# Side-chain chemistry at a nanobody interface with a DUF982 protein

A protein surface rich in charged and amide side chains poses a difficult problem for a binder. Such groups are well solvated, and covering them is costly unless the binder replaces the water with suitable partners. The site considered here, on a DUF982 domain-containing protein from Hyphomicrobiales, was largely helical and mixed these polar residues with a few leucines.

Target sequence: MDDKRFPVPVVIRIGEARSRVVASAWEAVECLKTYWPRNRDRSYRQALQTCLDALDGLKPVAKARRAFVHAAKEAGLILRSASTRNRTGHGRTADGI

Starting nanobody (VHH) sequence: EVQLVESGGGLVQAGGSLRLSCAASGFTVSDYNMYWYRQAPGKQRVVVASIDEDGDTLYSNSVKGRFTISRDNAKNTVYLQMNSLKPEDTAVYYCARLAFPSDDWHRHWGQGTQVTVSS

In silico complex, binder last:
Amino acid sequence: MDDKRFPVPVVIRIGEARSRVVASAWEAVECLKTYWPRNRDRSYRQALQTCLDALDGLKPVAKARRAFVHAAKEAGLILRSASTRNRTGHGRTADGI
Amino acid sequence: EVQLVESGGGLVQAGGSLRLSCAASGFTVSDYNMYWYRQAPGKQRVVVASIDEDGDTLYSNSVKGRFTISRDNAKNTVYLQMNSLKPEDTAVYYCARLAFPSDDWHRHWGQGTQVTVSS
Repeated sequence: MDDKRFPVPVVIRIGEARSRVVASAWEAVECLKTYWPRNRDRSYRQALQTCLDALDGLKPVAKARRAFVHAAKEAGLILRSASTRNRTGHGRTADGI
Repeated sequence: EVQLVESGGGLVQAGGSLRLSCAASGFTVSDYNMYWYRQAPGKQRVVVASIDEDGDTLYSNSVKGRFTISRDNAKNTVYLQMNSLKPEDTAVYYCARLAFPSDDWHRHWGQGTQVTVSS
């Protein structure tokens, strides 16, 4: 199998205290089919199609990774509202909101 | 209901040009990645060109520099301009889009249009 692996893995939340390390376009497709919420909006469609294109050798794996990360962010699978703070003391209270 | 209708195929001499059209209905072509595939006799169906939602295009090595995929959003139509045609380009050409949802996943295809390039 050729270079279907992501250059940097993506970690997504798949449950209340569970996460999945997604290291390839194949694993990304599995996650898109298995763990995505209800809707099939544009970011979901772009991620699924771009990952499938990468598996078919039509697009670079890096483009698939970017589309997957974008869809995961829009689905709330990456964002962490508790980021609120950097451990180094930046004063971010970031956030609060 | 998704429908794709290809047209513009025919018989052409080597070195000639053809323009294929794919009229789409039931969805907006600029919202999806759109593809042209071809299937030569006795061969598997393979991708030739794609255009994504942002308008970025990709081509197989065998057609790069000779074929151009484009779309007209007002007509909801995708095109394949084929120049410098060779006998090896002889195939049925299909327009395609991915089907959703994934448990019935397959590409939506048109009926195809025959392109025959004579030497």

All structures and binding outcomes were computed, and none was measured. A script chose the mutations, and each variant was built from and compared with the best design so far, termed the reference. Residues are numbered sequentially along each chain, without an antibody numbering scheme.

## CDR1 and the neighbouring loops

The variant carrying N33->V in CDR1 and D54->E in CDR2 was predicted to have lower affinity than the starting design. Neither molecule could be placed reliably on the target, so contacts offered no explanation, and the loss could not be assigned to either mutation.

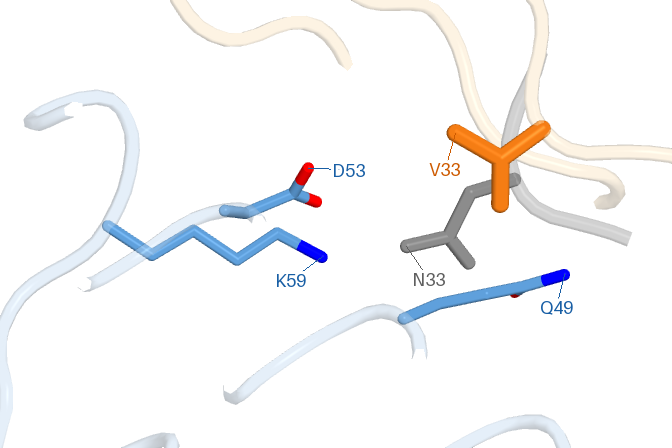
N33->V is shown with target Q49, D53 and K59, the old side chain in gray, the new one in orange and target residues in blue. Throughout, dashed lines are the polar contacts of just the one model drawn; some don't hold up in repeat predictions, and the text doesn't count them.

Introduced together into CDR1 of the reference, D31->Q and N33->T produced a computed loss in binding. The binding geometry again remained uncertain. Threonine, like valine, put a β-branched side chain at position 33, but the accompanying removal of a charge could also have been responsible.

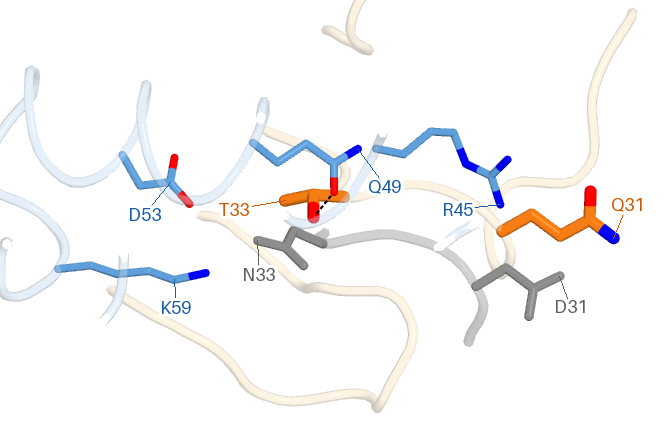
N33->T and D31->Q are shown with target R45, Q49, D53 and K59.

The CDR3 variant F100->Y seemed, in the models, to bind less strongly than the reference. It added only a hydroxyl to the ring. Such a group is costly to bury without a partner, but with no dependable pose for either design this remained conjecture.

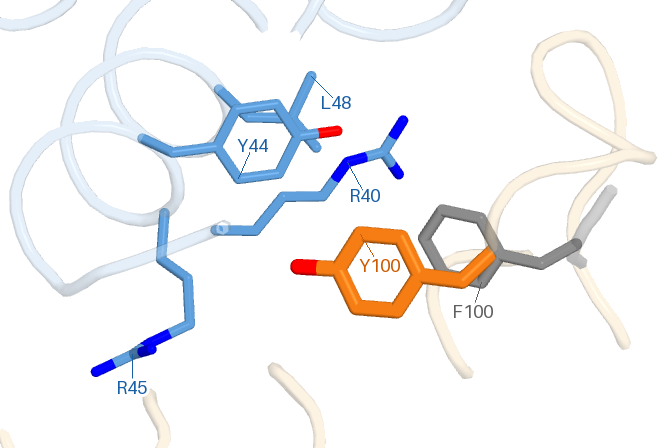
F100->Y is shown with target R40, Y44, R45 and L48, the old binder laid onto the new pose.

Following D31->S in CDR1, the binder was predicted to hold the target about as tightly as the reference, and the mutation was not retained. The carboxylate appeared dispensable in this background, although the complex was still too uncertain to show why.

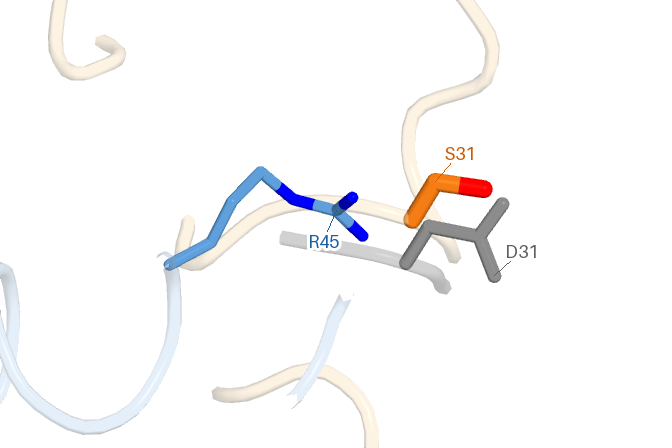
D31->S is shown with target R45.

## CDR3 and the target arginines

With S102->Y in CDR3, the binder was expected to bind more tightly, and this variant became the reference. A defined pose emerged, in which Y102 only grazed target R40. Aromatic rings associate well with arginine side chains, which may have helped, but so light a contact did not fully explain the gain.

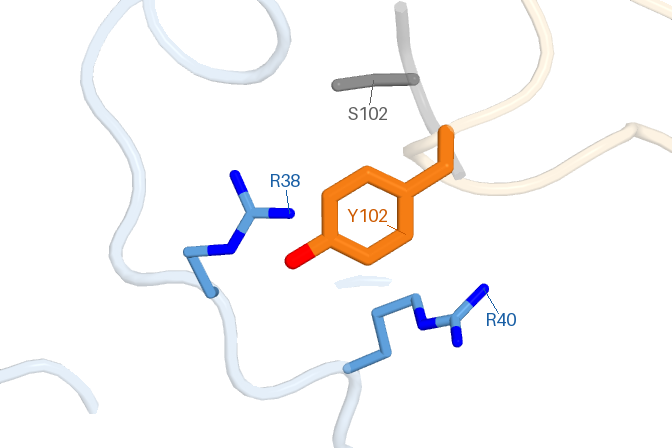
S102->Y is shown with target R38 and R40, the old binder laid onto the new pose.

The CDR3 variant combining L98->N and P101->W was predicted to have far lower affinity. In the reference, L98 lay against target Q49 and L52, while P101 brushed target R40; the variant had no reliable placement. Asparagine may have spoiled a hydrophobic contact, or tryptophan may have crowded the interface while removing proline's restraint on the loop. The two effects could not be separated.

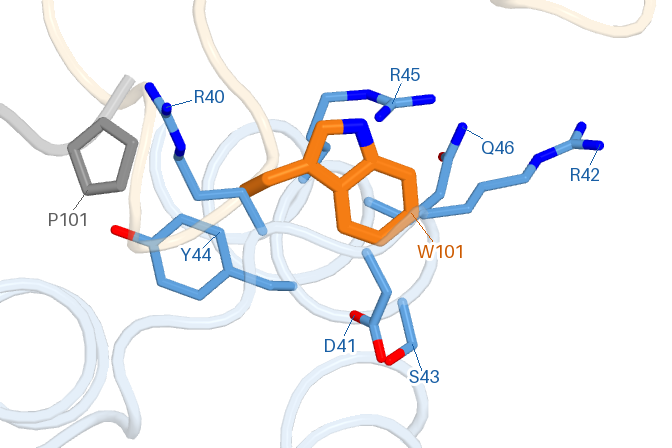
P101->W is shown with target R40, D41, R42, S43, Y44, R45 and Q46, the variant laid onto the earlier design's pose.

Introduced into the reference, Y102->G produced a modelled loss in binding. The ring that had skimmed target R40 was gone, and the pose became uncertain again. Since both serine and glycine fared worse than tyrosine, a large side chain here probably helped to settle CDR3 on the target.

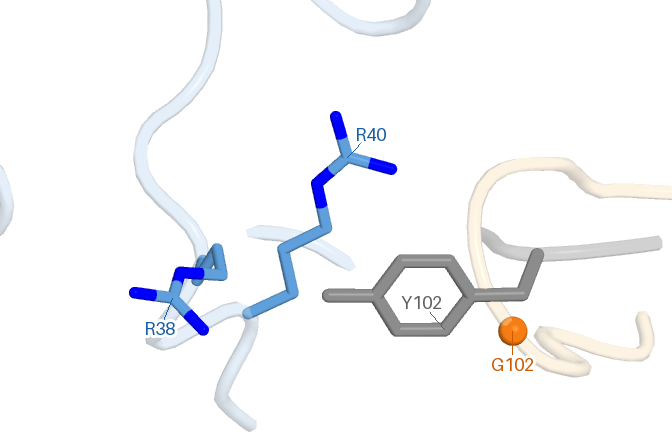
Y102->G is shown with target R38 and R40.

## CDR2 and the target loop

The variant with D31->S in CDR1 and L58->F in CDR2 appeared in the models to bind far more strongly, and both mutations were carried forward. Binder L58 had rested on target L58 and K59, and phenylalanine kept these contacts while also reaching target K63. D31 had made a backbone-mediated hydrogen bond with target R45, which S31 touched only lightly. Meanwhile, binder N33 exchanged a backbone-mediated hydrogen bond with target Q49 for a hydrogen bond to Q46.

Because D31->S alone had been neutral, phenylalanine was the likelier source of the gain, although that comparison came from an earlier background. Its broad ring plausibly suited a surface formed by a leucine and the aliphatic stems of two lysines.

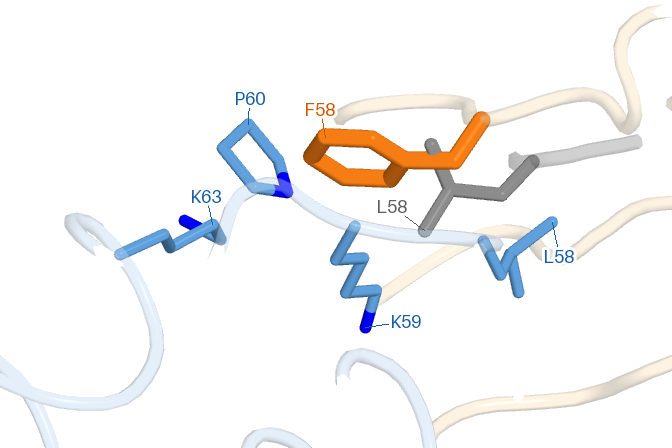
Binder L58->F is shown with target L58, K59, P60 and K63.

Following F58->Y, the binder was predicted to bind about as tightly as the reference, so F58 stayed. Tyrosine preserved the contacts with target L58, K59 and K63, added one with P60, and formed a hydrogen bond to K63. The new bond may merely have repaid the cost of taking water from the hydroxyl and the lysine, leaving the shared ring as the feature that mattered.

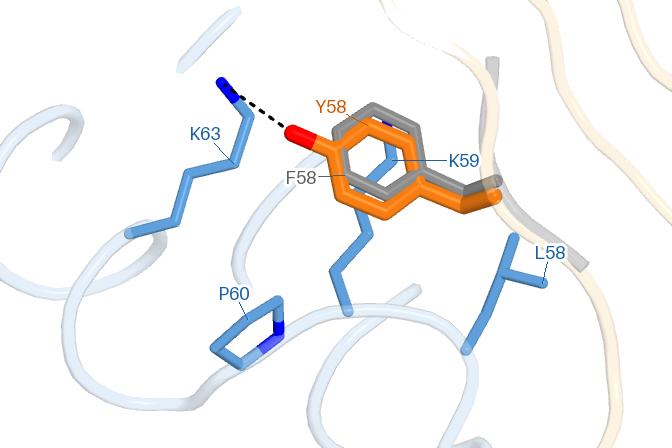
F58->Y is shown with target L58, K59, P60 and K63.

## CDR1 and the polar helical face

With N33->Q in CDR1, the binder was expected to bind far less tightly. Both amides lay against target Q49, but glutamine hydrogen-bonded to target K59 instead of Q46. Binder Y35 gained a hydrogen bond and packing with target Q49, while binder F100 lost contact with target L48. One extra methylene apparently redirected the polar network, and the new interactions did not seem to compensate for the old.

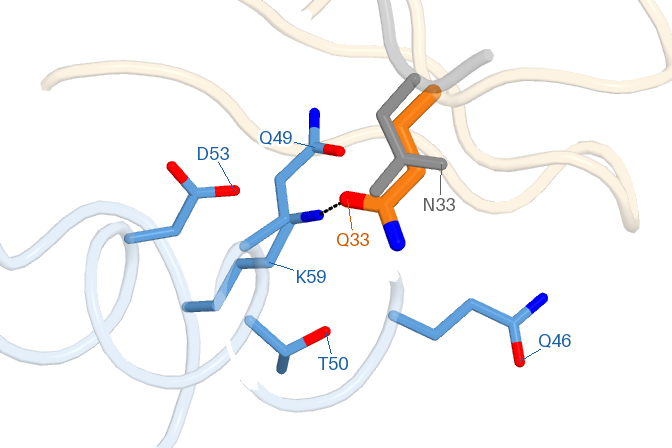
N33->Q is shown with target Q46, Q49, T50, D53 and K59.

The CDR1 variant Y35->D was predicted to have much lower affinity. Tyrosine had hydrogen-bonded to target D53 and rested against target D53 and L58, whereas the variant could not be positioned with confidence. Aspartate removed the ring and would have brought a negative charge near the target carboxylate, either of which could explain the loss.

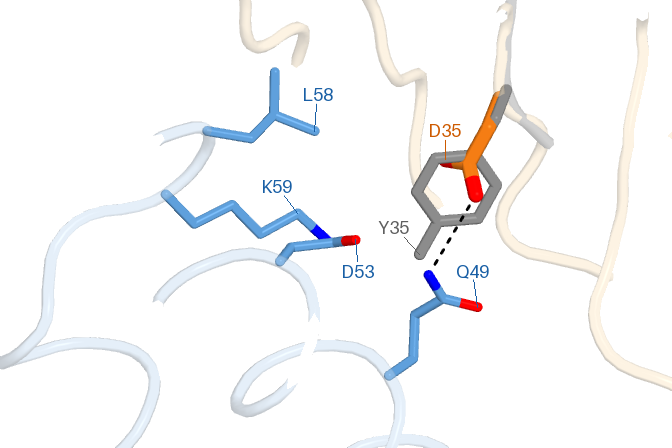
Y35->D is shown with target Q49, D53, L58 and K59.

## Acidic residues of CDR2 and CDR3

Introduced into the reference, E53->Q in CDR2 and D103->W in CDR3 produced a computed loss in binding. Binder E53 had lain against target R42, formed a salt bridge with it and hydrogen-bonded to target Q46. Glutamine kept only the hydrogen bond. Neither residue at position 103 made a persistent contact, though binder W105 gained one with target L52. The missing charge pair was a plausible cause, but a penalty from the added tryptophan could not be excluded.

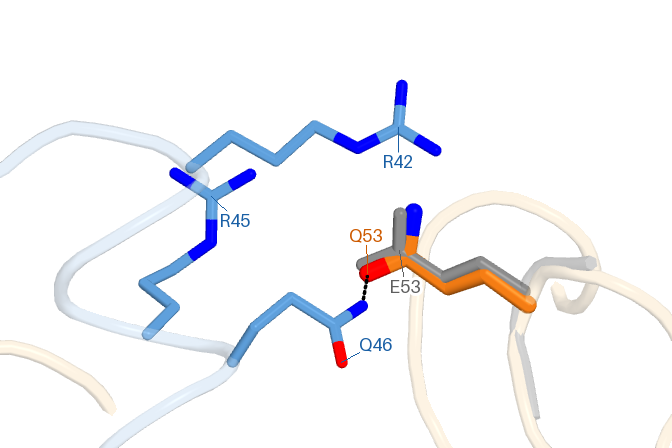
E53->Q is shown with target R42, R45 and Q46.

The D103->G variant seemed, by computation, to bind more strongly and became the reference. Position 103 had no lasting contact with the target before or after, so the effect was presumably indirect. Binder W105 gained packing against target L52, while F100 lost contact with target Y44. Glycine may have allowed a more favourable CDR3 conformation. The W105 contact was no guarantee of improvement, since it had also appeared in the preceding variant.

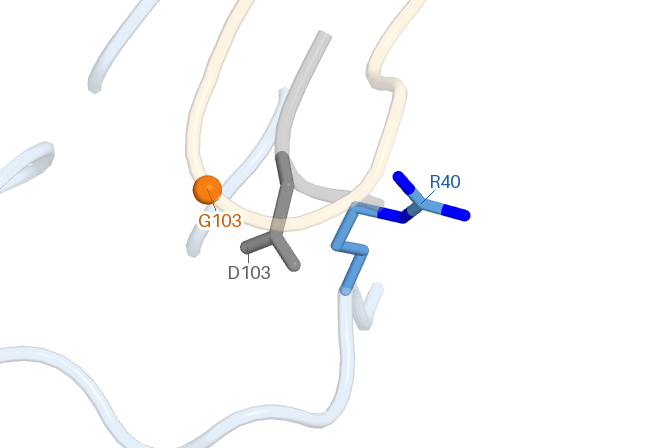
D103->G is shown with target R40.

## Contacts around target Q46 and K59

Following N33->L in CDR1, the binder was predicted to bind far less tightly. Asparagine had hydrogen-bonded to target Q46 while lying against Q49, and with leucine no reliable pose remained. Leucine is similar in size but has no side-chain hydrogen-bonding groups. Together with the glutamine result, this suggested a need for both the polarity and the short reach of asparagine, consistent with the earlier double mutants containing valine or threonine.

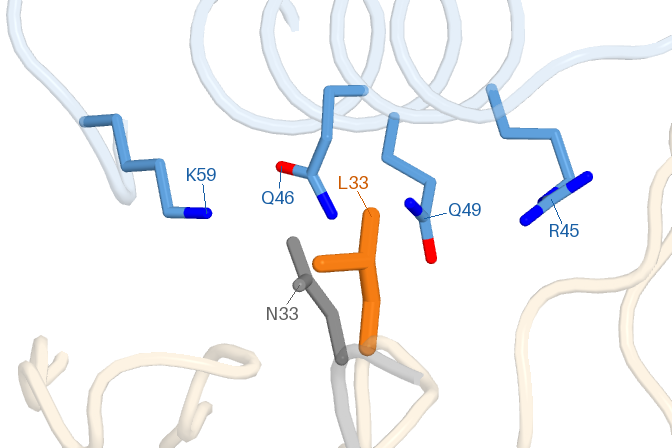
N33->L is shown with target R45, Q46, Q49 and K59, the variant laid onto the earlier design's pose.

With F58->I in CDR2, the binder was expected to bind much less tightly. Like the original leucine, isoleucine contacted target L58 and K59 but not K63. Elsewhere, binder N33 lost its hydrogen bond to target Q46, D52 its salt bridge with target K59, and W105 its contact with target K33. An aromatic ring at position 58, whether phenylalanine or tyrosine, may therefore have helped to hold the wider interface in register.

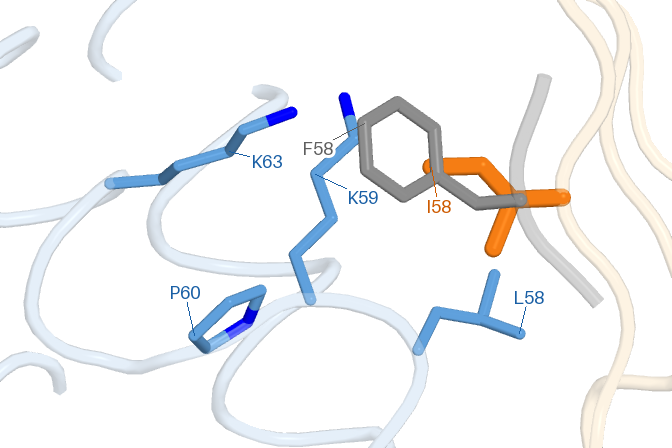
F58->I is shown with target L58, K59, P60 and K63.

The variant carrying D52->E in CDR2 and P101->D in CDR3 was predicted to have far lower affinity. Glutamate preserved the salt bridge with target K59, and position 101 had no stable contact in either design. However, the hydrogen bond from binder N33 moved from target Q46 to Q49, and F100 traded contact with target Q49 for Y44. Binder D104 also gained a salt bridge with target K33. The longer acid or the replacement of proline could have shifted the interface unfavourably, but neither was tested alone.

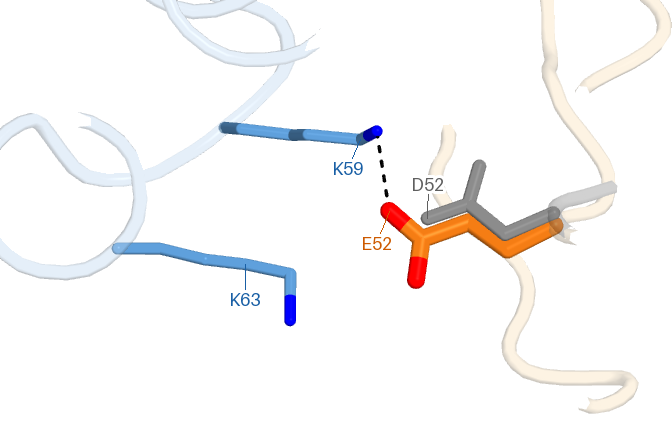
D52->E is shown with target K59 and K63.

Introduced into CDR2 of the reference, E53->Y produced a modelled loss in binding. Glutamate's salt bridge with target R42 and hydrogen bond to Q46 gave way to simple packing against Q46. Binder N33 lost its own bond to Q46 and instead bonded to target D53 and, through a backbone group, Q49. Binder S50 gained a hydrogen bond to target K59, but F58 lost contact with K59 and K63. As with the glutamine-containing double mutant, the result suggested that a negative charge suited the position facing R42.

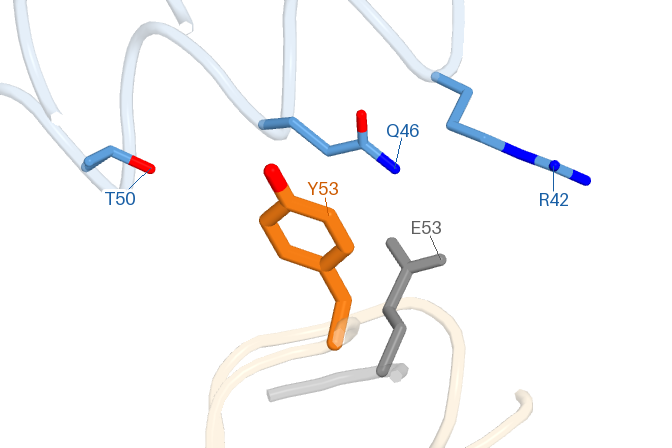
E53->Y is shown with target R42, Q46 and T50.

The variant combining F58->I in CDR2 with Y102->D in CDR3 appeared in the models to bind far less strongly. In the reference, F58 covered target L58, K59 and K63, while Y102 now lay against target R38 and hydrogen-bonded to it. Without these two rings, the placement was uncertain. F58->I had already caused a large predicted loss alone, so the contribution of the aspartate could not be determined.

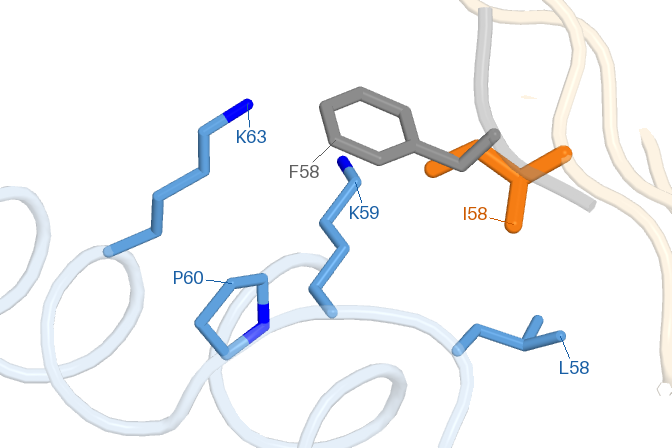
F58->I in the double mutant is shown with target L58, K59, P60 and K63.

## The interface as a whole

The best design overall carried D31->S, L58->F, S102->Y and D103->G. It was predicted to bind far more strongly than the starting nanobody, and its interface was modelled with confidence.

Final nanobody sequence: EVQLVESGGGLVQAGGSLRLSCAASGFTVSSYNMYWYRQAPGKQRVVVASIDEDGDTFYSNSVKGRFTISRDNAKNTVYLQMNSLKPEDTAVYYCARLAFPYGDWHRHWGQGTQVTVSS

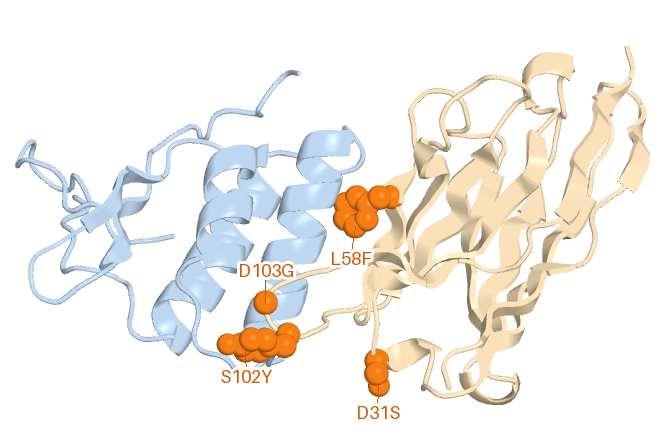
The whole final complex is shown with the target in pale blue, the binder in pale orange and the side chains that differ from the start as orange spheres.

The predictions favoured a binder that combined broad nonpolar contacts with closely fitted polar ones. An aromatic residue at binder position 58 covered target L58, K59 and K63, with framework V47 also meeting target L58. In CDR3, L98 lay against target Q49 and L52, F100 against R45, L48 and Q49, and W105 against K33, L48 and L52. Tyrosine at 102 engaged target R38, and glycine was preferred at 103, probably for its effect on the loop.

Among the binder's polar positions, the models favoured a short amide at 33 for target Q46, tyrosine at 35 for target D53, and acids at 52 and 53 for target K59 and R42, respectively. Binder R107 paired with target D56, although, like V47 and W105, it was never varied. The predictions argued against lengthening N33 or making it nonpolar, placing an aliphatic residue at 58 or an acid at 35, adding a hydroxyl to F100, shrinking Y102, and removing the charge of E53. They also gave little reason to pursue additional hydrogen bonds or salt bridges at the expense of this arrangement.